The target is an IS110 family transposase from Alphaproteobacteria, possibly just one domain of it. The site spans helix residues, nearby loops and a little of a strand, and the binder is a nanobody.

Target sequence: MFYAALDVSLRSVAVCIIDSDGKVRFERSVPSDVPDLVACLNEFGEPIHQVGLEAGTLTQHLTYGLREAGFDVVCMEARQVAAALSANLH

Starting nanobody: QVQLVESGGGSVQAGGSLRLSCAASGNIDGIRFMGWFRQGPGKEREGVASINLRRGSTYYTDSVKGRFTISQDNAKNTIYLQMNSLKPEDTAMYFCAGAWYALGGRLEESLVNYWGRGTQVTVSS

Predicted complex (target, then binder):
Amino acid sequence: MFYAALDVSLRSVAVCIIDSDGKVRFERSVPSDVPDLVACLNEFGEPIHQVGLEAGTLTQHLTYGLREAGFDVVCMEARQVAAALSANLH
Amino acid sequence: QVQLVESGGGSVQAGGSLRLSCAASGNIDGIRFMGWFRQGPGKEREGVASINLRRGSTYYTDSVKGRFTISQDNAKNTIYLQMNSLKPEDTAMYFCAGAWYALGGRLEESLVNYWGRGTQVTVSS
Repeated sequence: MFYAALDVSLRSVAVCIIDSDGKVRFERSVPSDVPDLVACLNEFGEPIHQVGLEAGTLTQHLTYGLREAGFDVVCMEARQVAAALSANLH
Repeated sequence: QVQLVESGGGSVQAGGSLRLSCAASGNIDGIRFMGWFRQGPGKEREGVASINLRRGSTYYTDSVKGRFTISQDNAKNTIYLQMNSLKPEDTAMYFCAGAWYALGGRLEESLVNYWGRGTQVTVSS
């Protein structure tokens, strides 16, 4: 299974896709909008089981748009998102 | 491997009806959206209708609203397109499409992961 962790900034999103062992399989930065996120996640070439991001006003429209696109979006604390992204860079 | 197989195409007089079917087989667990695209003579391929397989919500292009109905039979991994009040403008090759994701709840051609071979629909005046 594959999981995407999104680190959302005002204008961009850092995308990290990890497998069930926690190994990083894909990394990219894309504009902070739903079409670019969906295209990026589709580019991975395997279905994404879940997408994680921190809940908040900065991420609310992305959460809604990604759910509408068919993703299972899980809202996480900032510590959990950062940990997922950093744990697989080492 | 995923396979999409269309059936139900043919020739019909204007005002008539046809029902297309698309059966999905293989490793289909990732497919969340299915739908229909069509390509008329000398035209680019366009989206016609799509369905979210998990939620059942549907999308139709404006030119077919009220005339076409997309539906699914989850037990058979099959979608249908009921086409009523057919017009000569509906003449096209109809392609079944499967995708992991959509935009705005509708299937986008650039996001399609799997295509069928197509079935011809011809509507004579």

Numbering runs sequentially along each chain rather than by an antibody scheme. Every structure and every effect on binding here is computed, not measured. Swaps are always in the binder, and the starting design is the first lead.

Problem: Gly104 in CDR3 only grazes the target's Glu68. Is Gly104→Glu predicted to be harmful or helpful?

Solution: Neither, apparently. The glutamate finds no lasting partner, so it probably adds little. The lead stays.

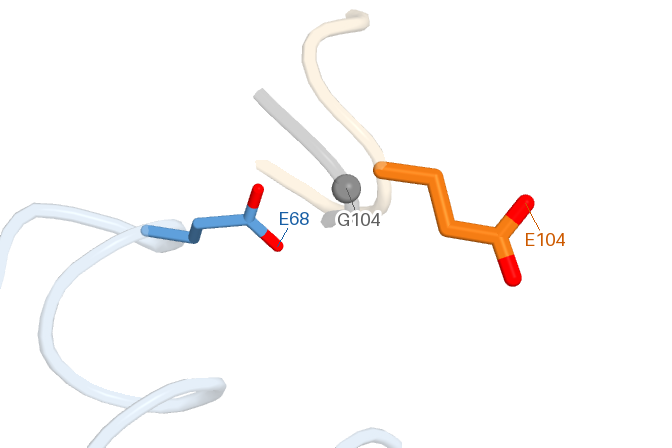
Gly104→Glu near the target's Glu68, with the old side chain gray, the new one orange and target residues blue. Only one of the repeated predictions is pictured each time, with dashes for its possible hydrogen bonds; the text counts only contacts that most of the models share.

Problem: Ala102 in CDR3 forms a backbone-to-backbone hydrogen bond with the target's Ala69. Does Ala102→Ile enhance predicted binding?

Solution: Yes, and this candidate becomes the current lead. Isoleucine keeps the bond and also rests against Ala69, so the extra nonpolar contact likely explains the gain.

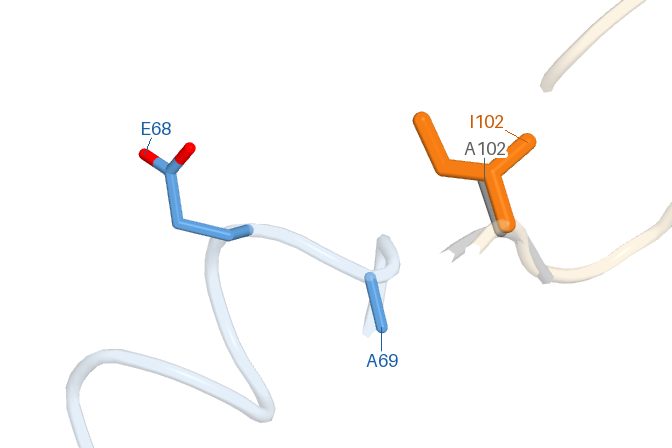
Ala102→Ile beside the target's Glu68 and Ala69.

Problem: Trp100 in CDR3 lies against the target's Gly45, Glu46 and Pro47. Tighter or looser modelled binding after Trp100→Phe?

Solution: Neither, really, so the swap is not kept. Phenylalanine loses Gly45 but still covers Glu46 and Pro47, while binder Leu111 gains a backbone hydrogen bond to the target's Asn42. A smaller aromatic ring seems sufficient.

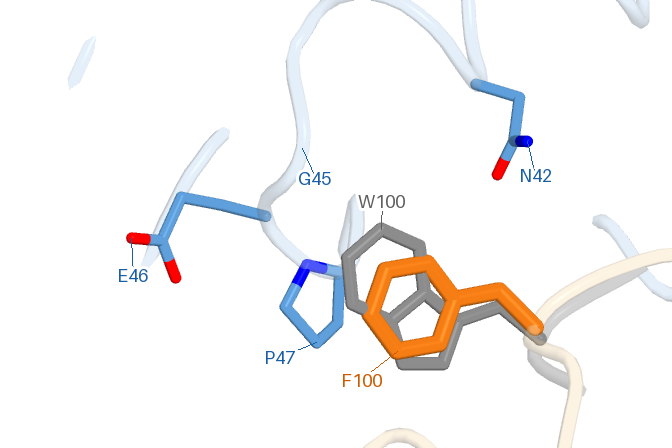
Trp100→Phe with the target's Asn42, Gly45, Glu46 and Pro47.

Problem: In CDR3, Ile102 holds the target's Ala69, and Ser110 brushes its Asn42. Should I prioritize Ile102→Val/Ser110→Arg for making?

Solution: No; predicted binding falls. Valine keeps both the bond and the packing with Ala69, and arginine only skims the target's Pro35 and Asn42. The contacts don't explain the loss.

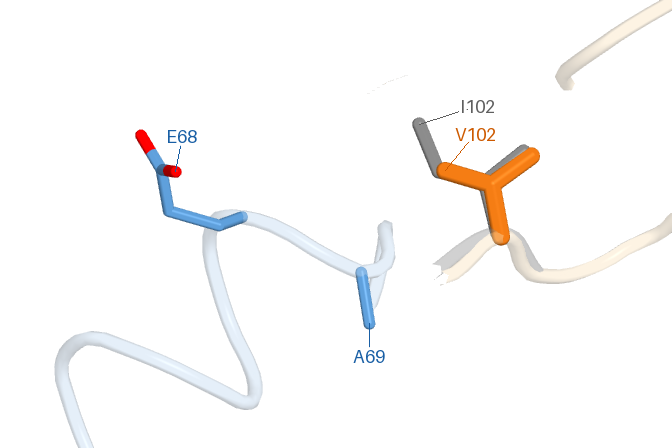
Ile102→Val beside the target's Glu68 and Ala69.

Problem: Arg32 in CDR1 touches the target's Gly70, bonds to its backbone and forms a salt bridge with Asp72. Tyr101 in CDR3 meets the target's Asn42 and Phe71 and hydrogen-bonds to the Ile48 backbone. Which way, if any, would Arg32→Asn/Tyr101→Leu move predicted binding?

Solution: Sharply downward, and the binder can no longer be placed reliably. Asparagine lacks arginine's reach and charge, and leucine lacks tyrosine's ring and hydroxyl; either loss could be responsible.

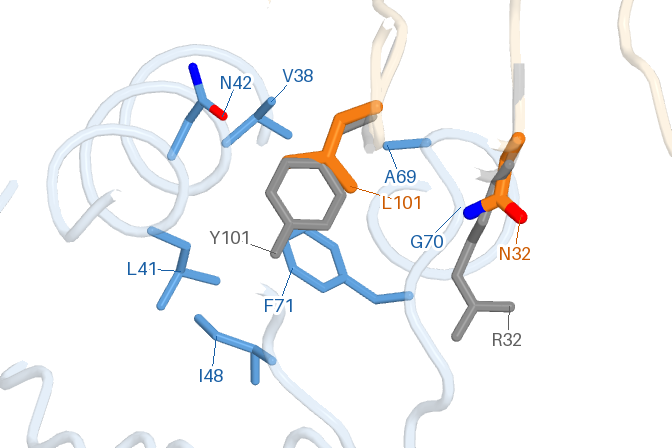
Arg32→Asn/Tyr101→Leu with target residues including Asn42, Ile48, Gly70 and Phe71.

Problem: Phe33 in CDR1 covers the target's Ala69 and Gly70. I'm curious: does Phe33→Ser leave the target bound more firmly than the current lead does?

Solution: No, less firmly, by prediction. Serine makes no stable contact. Although binder Leu111 gains a backbone bond to the target's Asn42, Ile102 loses its packing against target Ala69, and Leu103 against target Val38. The ring may both cover these small residues and brace CDR3.

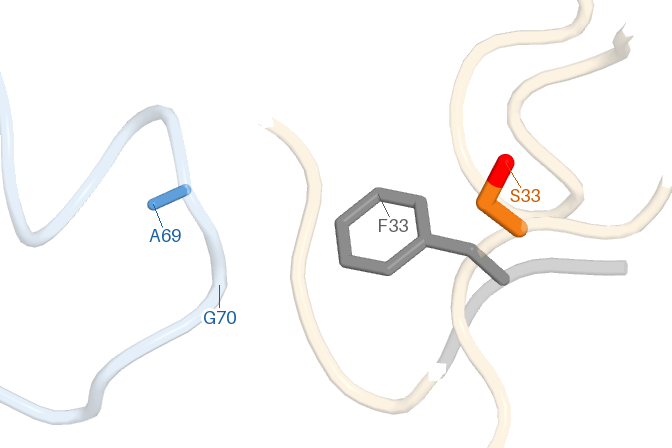
Phe33→Ser beside the target's Ala69 and Gly70.

Problem: Leu111 in CDR3 nestles against the target's helix at Val38 and Asn42. Is Leu111→Thr expected to be harmful or helpful?

Solution: Very harmful, apparently. Threonine loses hold of the helix, probably being too short and polar, and new packing between binder Tyr101 and target Ile48 does not compensate.

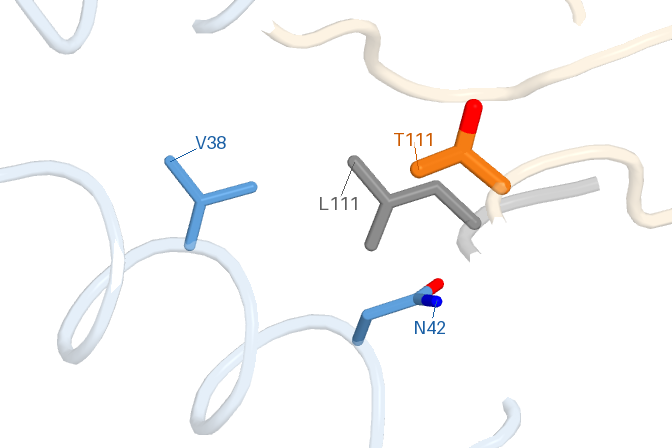
Leu111→Thr facing the target's Val38 and Asn42.

Problem: Trp100 spans the target's loop from Gly45 to Pro47. Does Trp100→Lys enhance modelled binding?

Solution: No, it greatly reduces it, leaving no trustworthy pose. Lysine might seem a partner for the target's Glu46, but this loop probably needs the flat face of a ring.

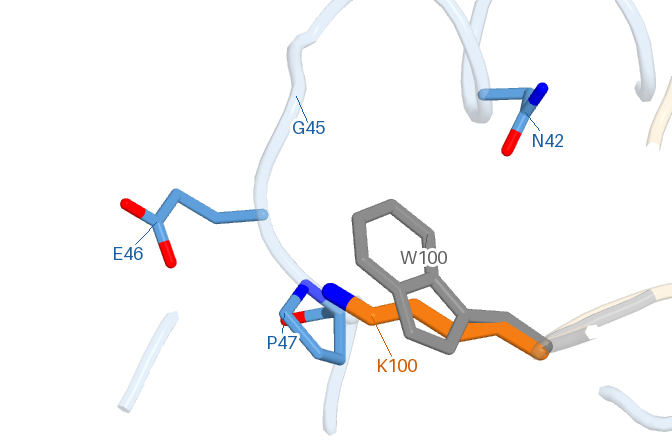
Trp100→Lys laid onto the earlier design's pose, near the target's Gly45, Glu46 and Pro47.

Problem: Trp100 covers that same loop, and Leu111 the target's Val38 and Asn42. Tighter or looser predicted binding after Trp100→Tyr/Leu111→Met?

Solution: Much looser. Tyrosine gives up Gly45, methionine gives up Val38, and binder Asn113 loses its hydrogen bond to Asn42. Phenylalanine shed Gly45 harmlessly, so a weaker grip on the helix is plausible, though neither swap is tested alone.

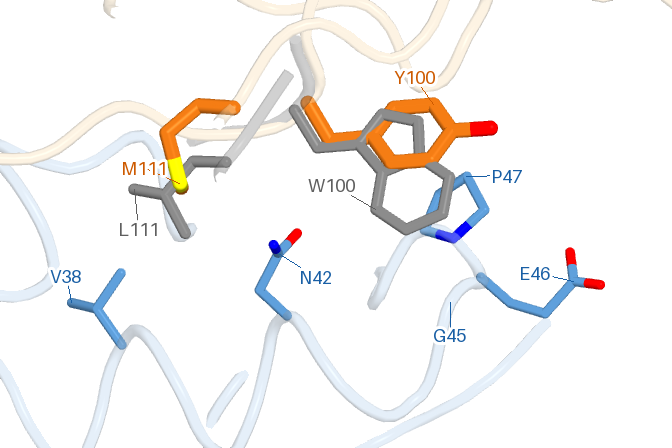
Trp100→Tyr/Leu111→Met with the target's Val38, Asn42 and Gly45 to Pro47.

Problem: Leu103 in CDR3 sits against the target's Pro35 and Val38, while Trp100 covers its Gly45 to Pro47. Should I prioritize Trp100→Phe/Leu103→Thr?

Solution: No; predicted binding falls steeply. Phenylalanine again keeps Glu46 and Pro47, while threonine reaches only Val38. Since Trp100→Phe alone is neutral, Leu103→Thr is the likely cause, leaving the nonpolar Pro35 uncovered.

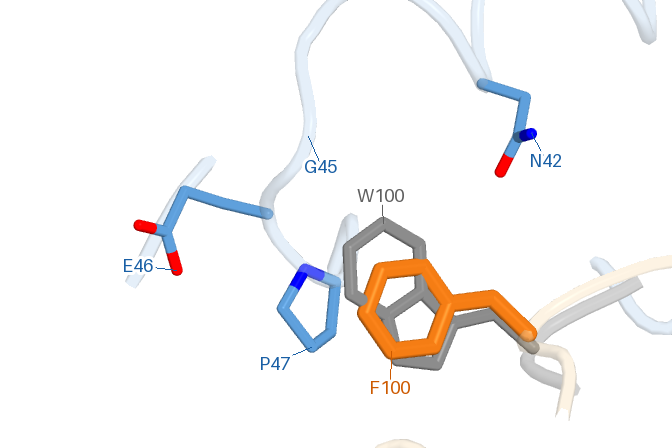
Trp100→Phe with the target's Asn42, Gly45, Glu46 and Pro47.

Problem: Arg32 engages the target's Gly70 and Asp72, and Tyr101 its Asn42, Ile48 and Phe71. In what direction would Arg32→His/Tyr101→Thr move computed binding?

Solution: Far downward, with no dependable placement of the binder. Both replacements are shorter and may not reach the old partners, but their effects cannot be separated.

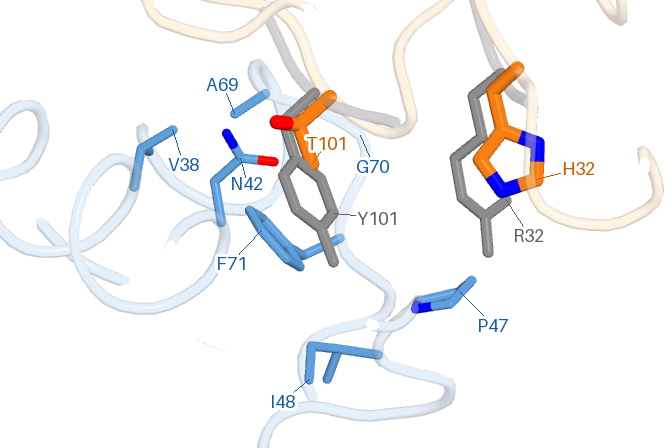
Arg32→His/Tyr101→Thr with target residues including Asn42, Ile48, Gly70 and Phe71.

Problem: Arg54 in CDR2 forms a salt bridge with the target's Asp72. Would Arg54→His leave the target bound more firmly than the current lead does?

Solution: No, about as firmly, in the model, so the lead stays. Histidine makes no persistent contact, which suggests that this salt bridge contributes little.

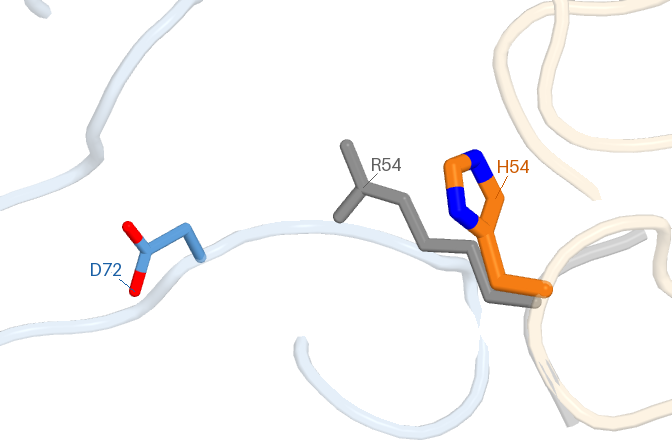
Arg54→His near the target's Asp72.

Problem: Trp100 rests on the target's Gly45 to Pro47, and Ile102 both bonds to and presses against its Ala69. Is Trp100→Tyr/Ile102→Thr predicted to harm or help?

Solution: To harm, and greatly. Tyrosine keeps only Glu46 and Pro47, and the more polar threonine keeps the backbone bond without the packing. Lost nonpolar contact at either position could contribute.

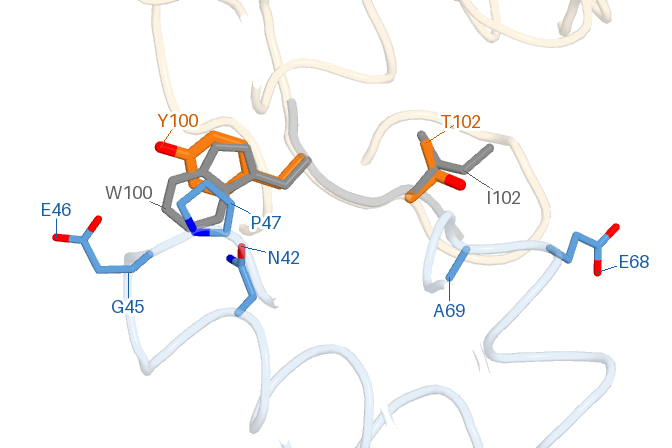
Trp100→Tyr/Ile102→Thr with the target's Gly45 to Pro47, Glu68 and Ala69.

Problem: Gly30 in CDR1 hardly reaches the target's Pro47, while Leu111 fits against its Val38 and Asn42. Does Gly30→Asn/Leu111→Tyr enhance predicted binding?

Solution: No, it reduces it. Asparagine now meets Pro47 and tyrosine retains both helix contacts, but binder Tyr101 and Asn113 lose their hold on Asn42. The bulkier ring may crowd them, although the glycine swap could also matter.

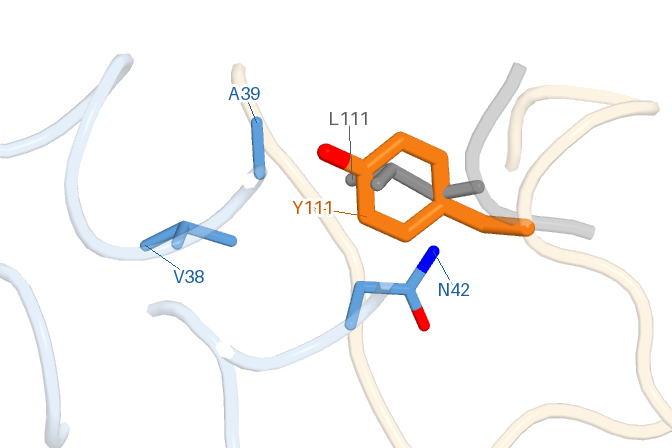
Leu111→Tyr against the target's Val38, Ala39 and Asn42.

Problem: Phe33 lies over the target's Ala69 and Gly70, and Leu111 over its Val38 and Asn42. Tighter or looser modelled binding after Phe33→Ile/Leu111→Glu?

Solution: Far looser. Isoleucine makes only glancing contact, glutamate makes none that lasts, and binder Asn113 loses its bond to Asn42. New hydrogen bonds from binder Asp29 to target His49, and from binder Arg32 to the target's Ile48 and His49 backbone, evidently cannot replace the lost packing.

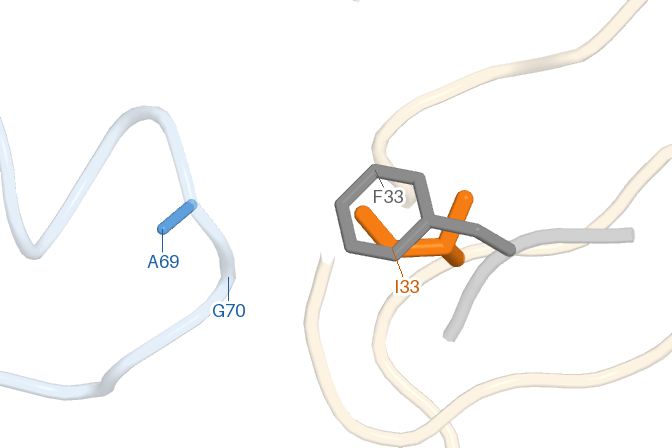
Phe33→Ile beside the target's Ala69 and Gly70.

Problem: Arg55 in CDR2 forms a salt bridge with the target's Glu68, and Asn113 in CDR3 hydrogen-bonds to its Asn42. Should I prioritize Arg55→Thr/Asn113→Gln?

Solution: Yes; predicted binding rises, and this candidate becomes the current lead. Threonine has no stable partner, while glutamine keeps the bond to Asn42 and also bonds to its backbone. The longer reach may help, but neither swap can take sole credit.

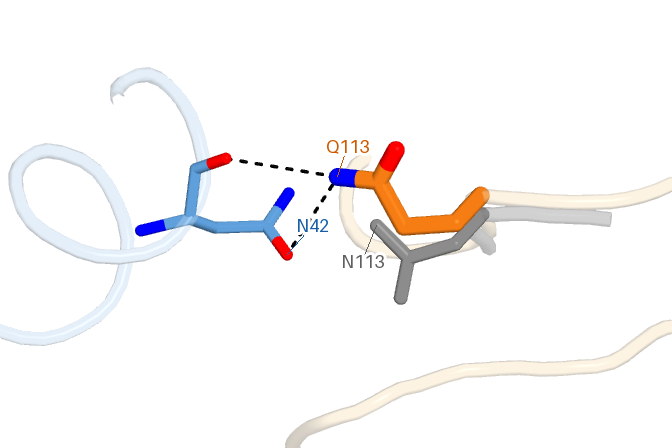
Asn113→Gln beside the target's Asn42.

Problem: In the current lead, Tyr101 touches the target's Val38, Asn42 and Phe71 and bonds to the Ile48 backbone. Which way would Tyr101→Asn move predicted binding?

Solution: Steeply downward. Asparagine still touches Phe71 but bonds to the target's Ala69 backbone instead, and binder Leu111 and Gln113 both let go of Asn42. New links from binder Arg32 to the Ile48 backbone and binder Arg54 to target Asp72 do not rescue it. Tyrosine probably anchors the surrounding contacts.

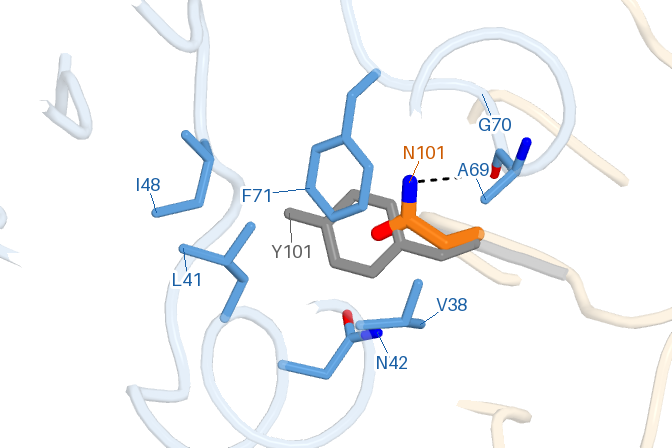
Tyr101→Asn among target residues including Val38, Asn42, Ile48, Ala69 and Phe71.

The best design carries Arg55→Thr/Ala102→Ile/Asn113→Gln. Its interface is modelled with confidence, and it is predicted to bind far better than the start.

Final sequence: QVQLVESGGGSVQAGGSLRLSCAASGNIDGIRFMGWFRQGPGKEREGVASINLRTGSTYYTDSVKGRFTISQDNAKNTIYLQMNSLKPEDTAMYFCAGAWYILGGRLEESLVQYWGRGTQVTVSS

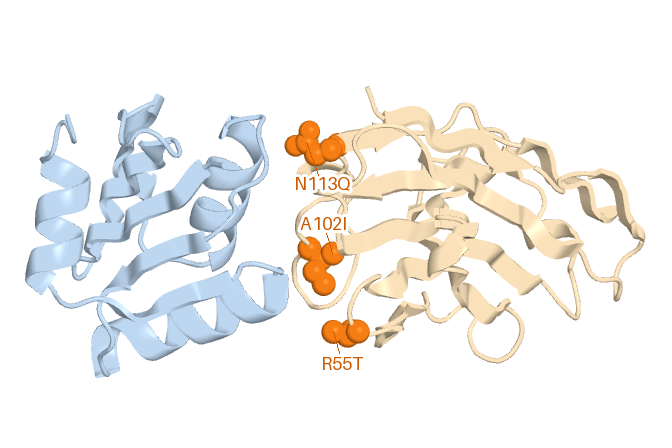
The final complex, with the target pale blue, the binder pale orange and the side chains changed from the start as orange spheres.

The predictions favor a binder that covers this site with aromatic and nonpolar side chains, secured by hydrogen bonds to the target's backbone. On the target's helix, they favor binder Leu103 over Pro35 and Val38, Leu111 over Val38 and Asn42, and Tyr101 reaching across to Ile48 and Phe71. Binder position 100 suits tryptophan or phenylalanine against the target's Glu46 and Pro47, while Phe33 and Ile102 suit its Ala69. Binder Arg32, at the target's Gly70, is worth keeping, and so is Gln113, at its Asn42, though each is tested only in paired swaps.

The predictions argue against small polar or charged replacements at the packing positions, and against swaps that loosen the hold on the target's Asn42. The CDR2 salt bridges to the target's Glu68 and Asp72 appear dispensable, at least one at a time.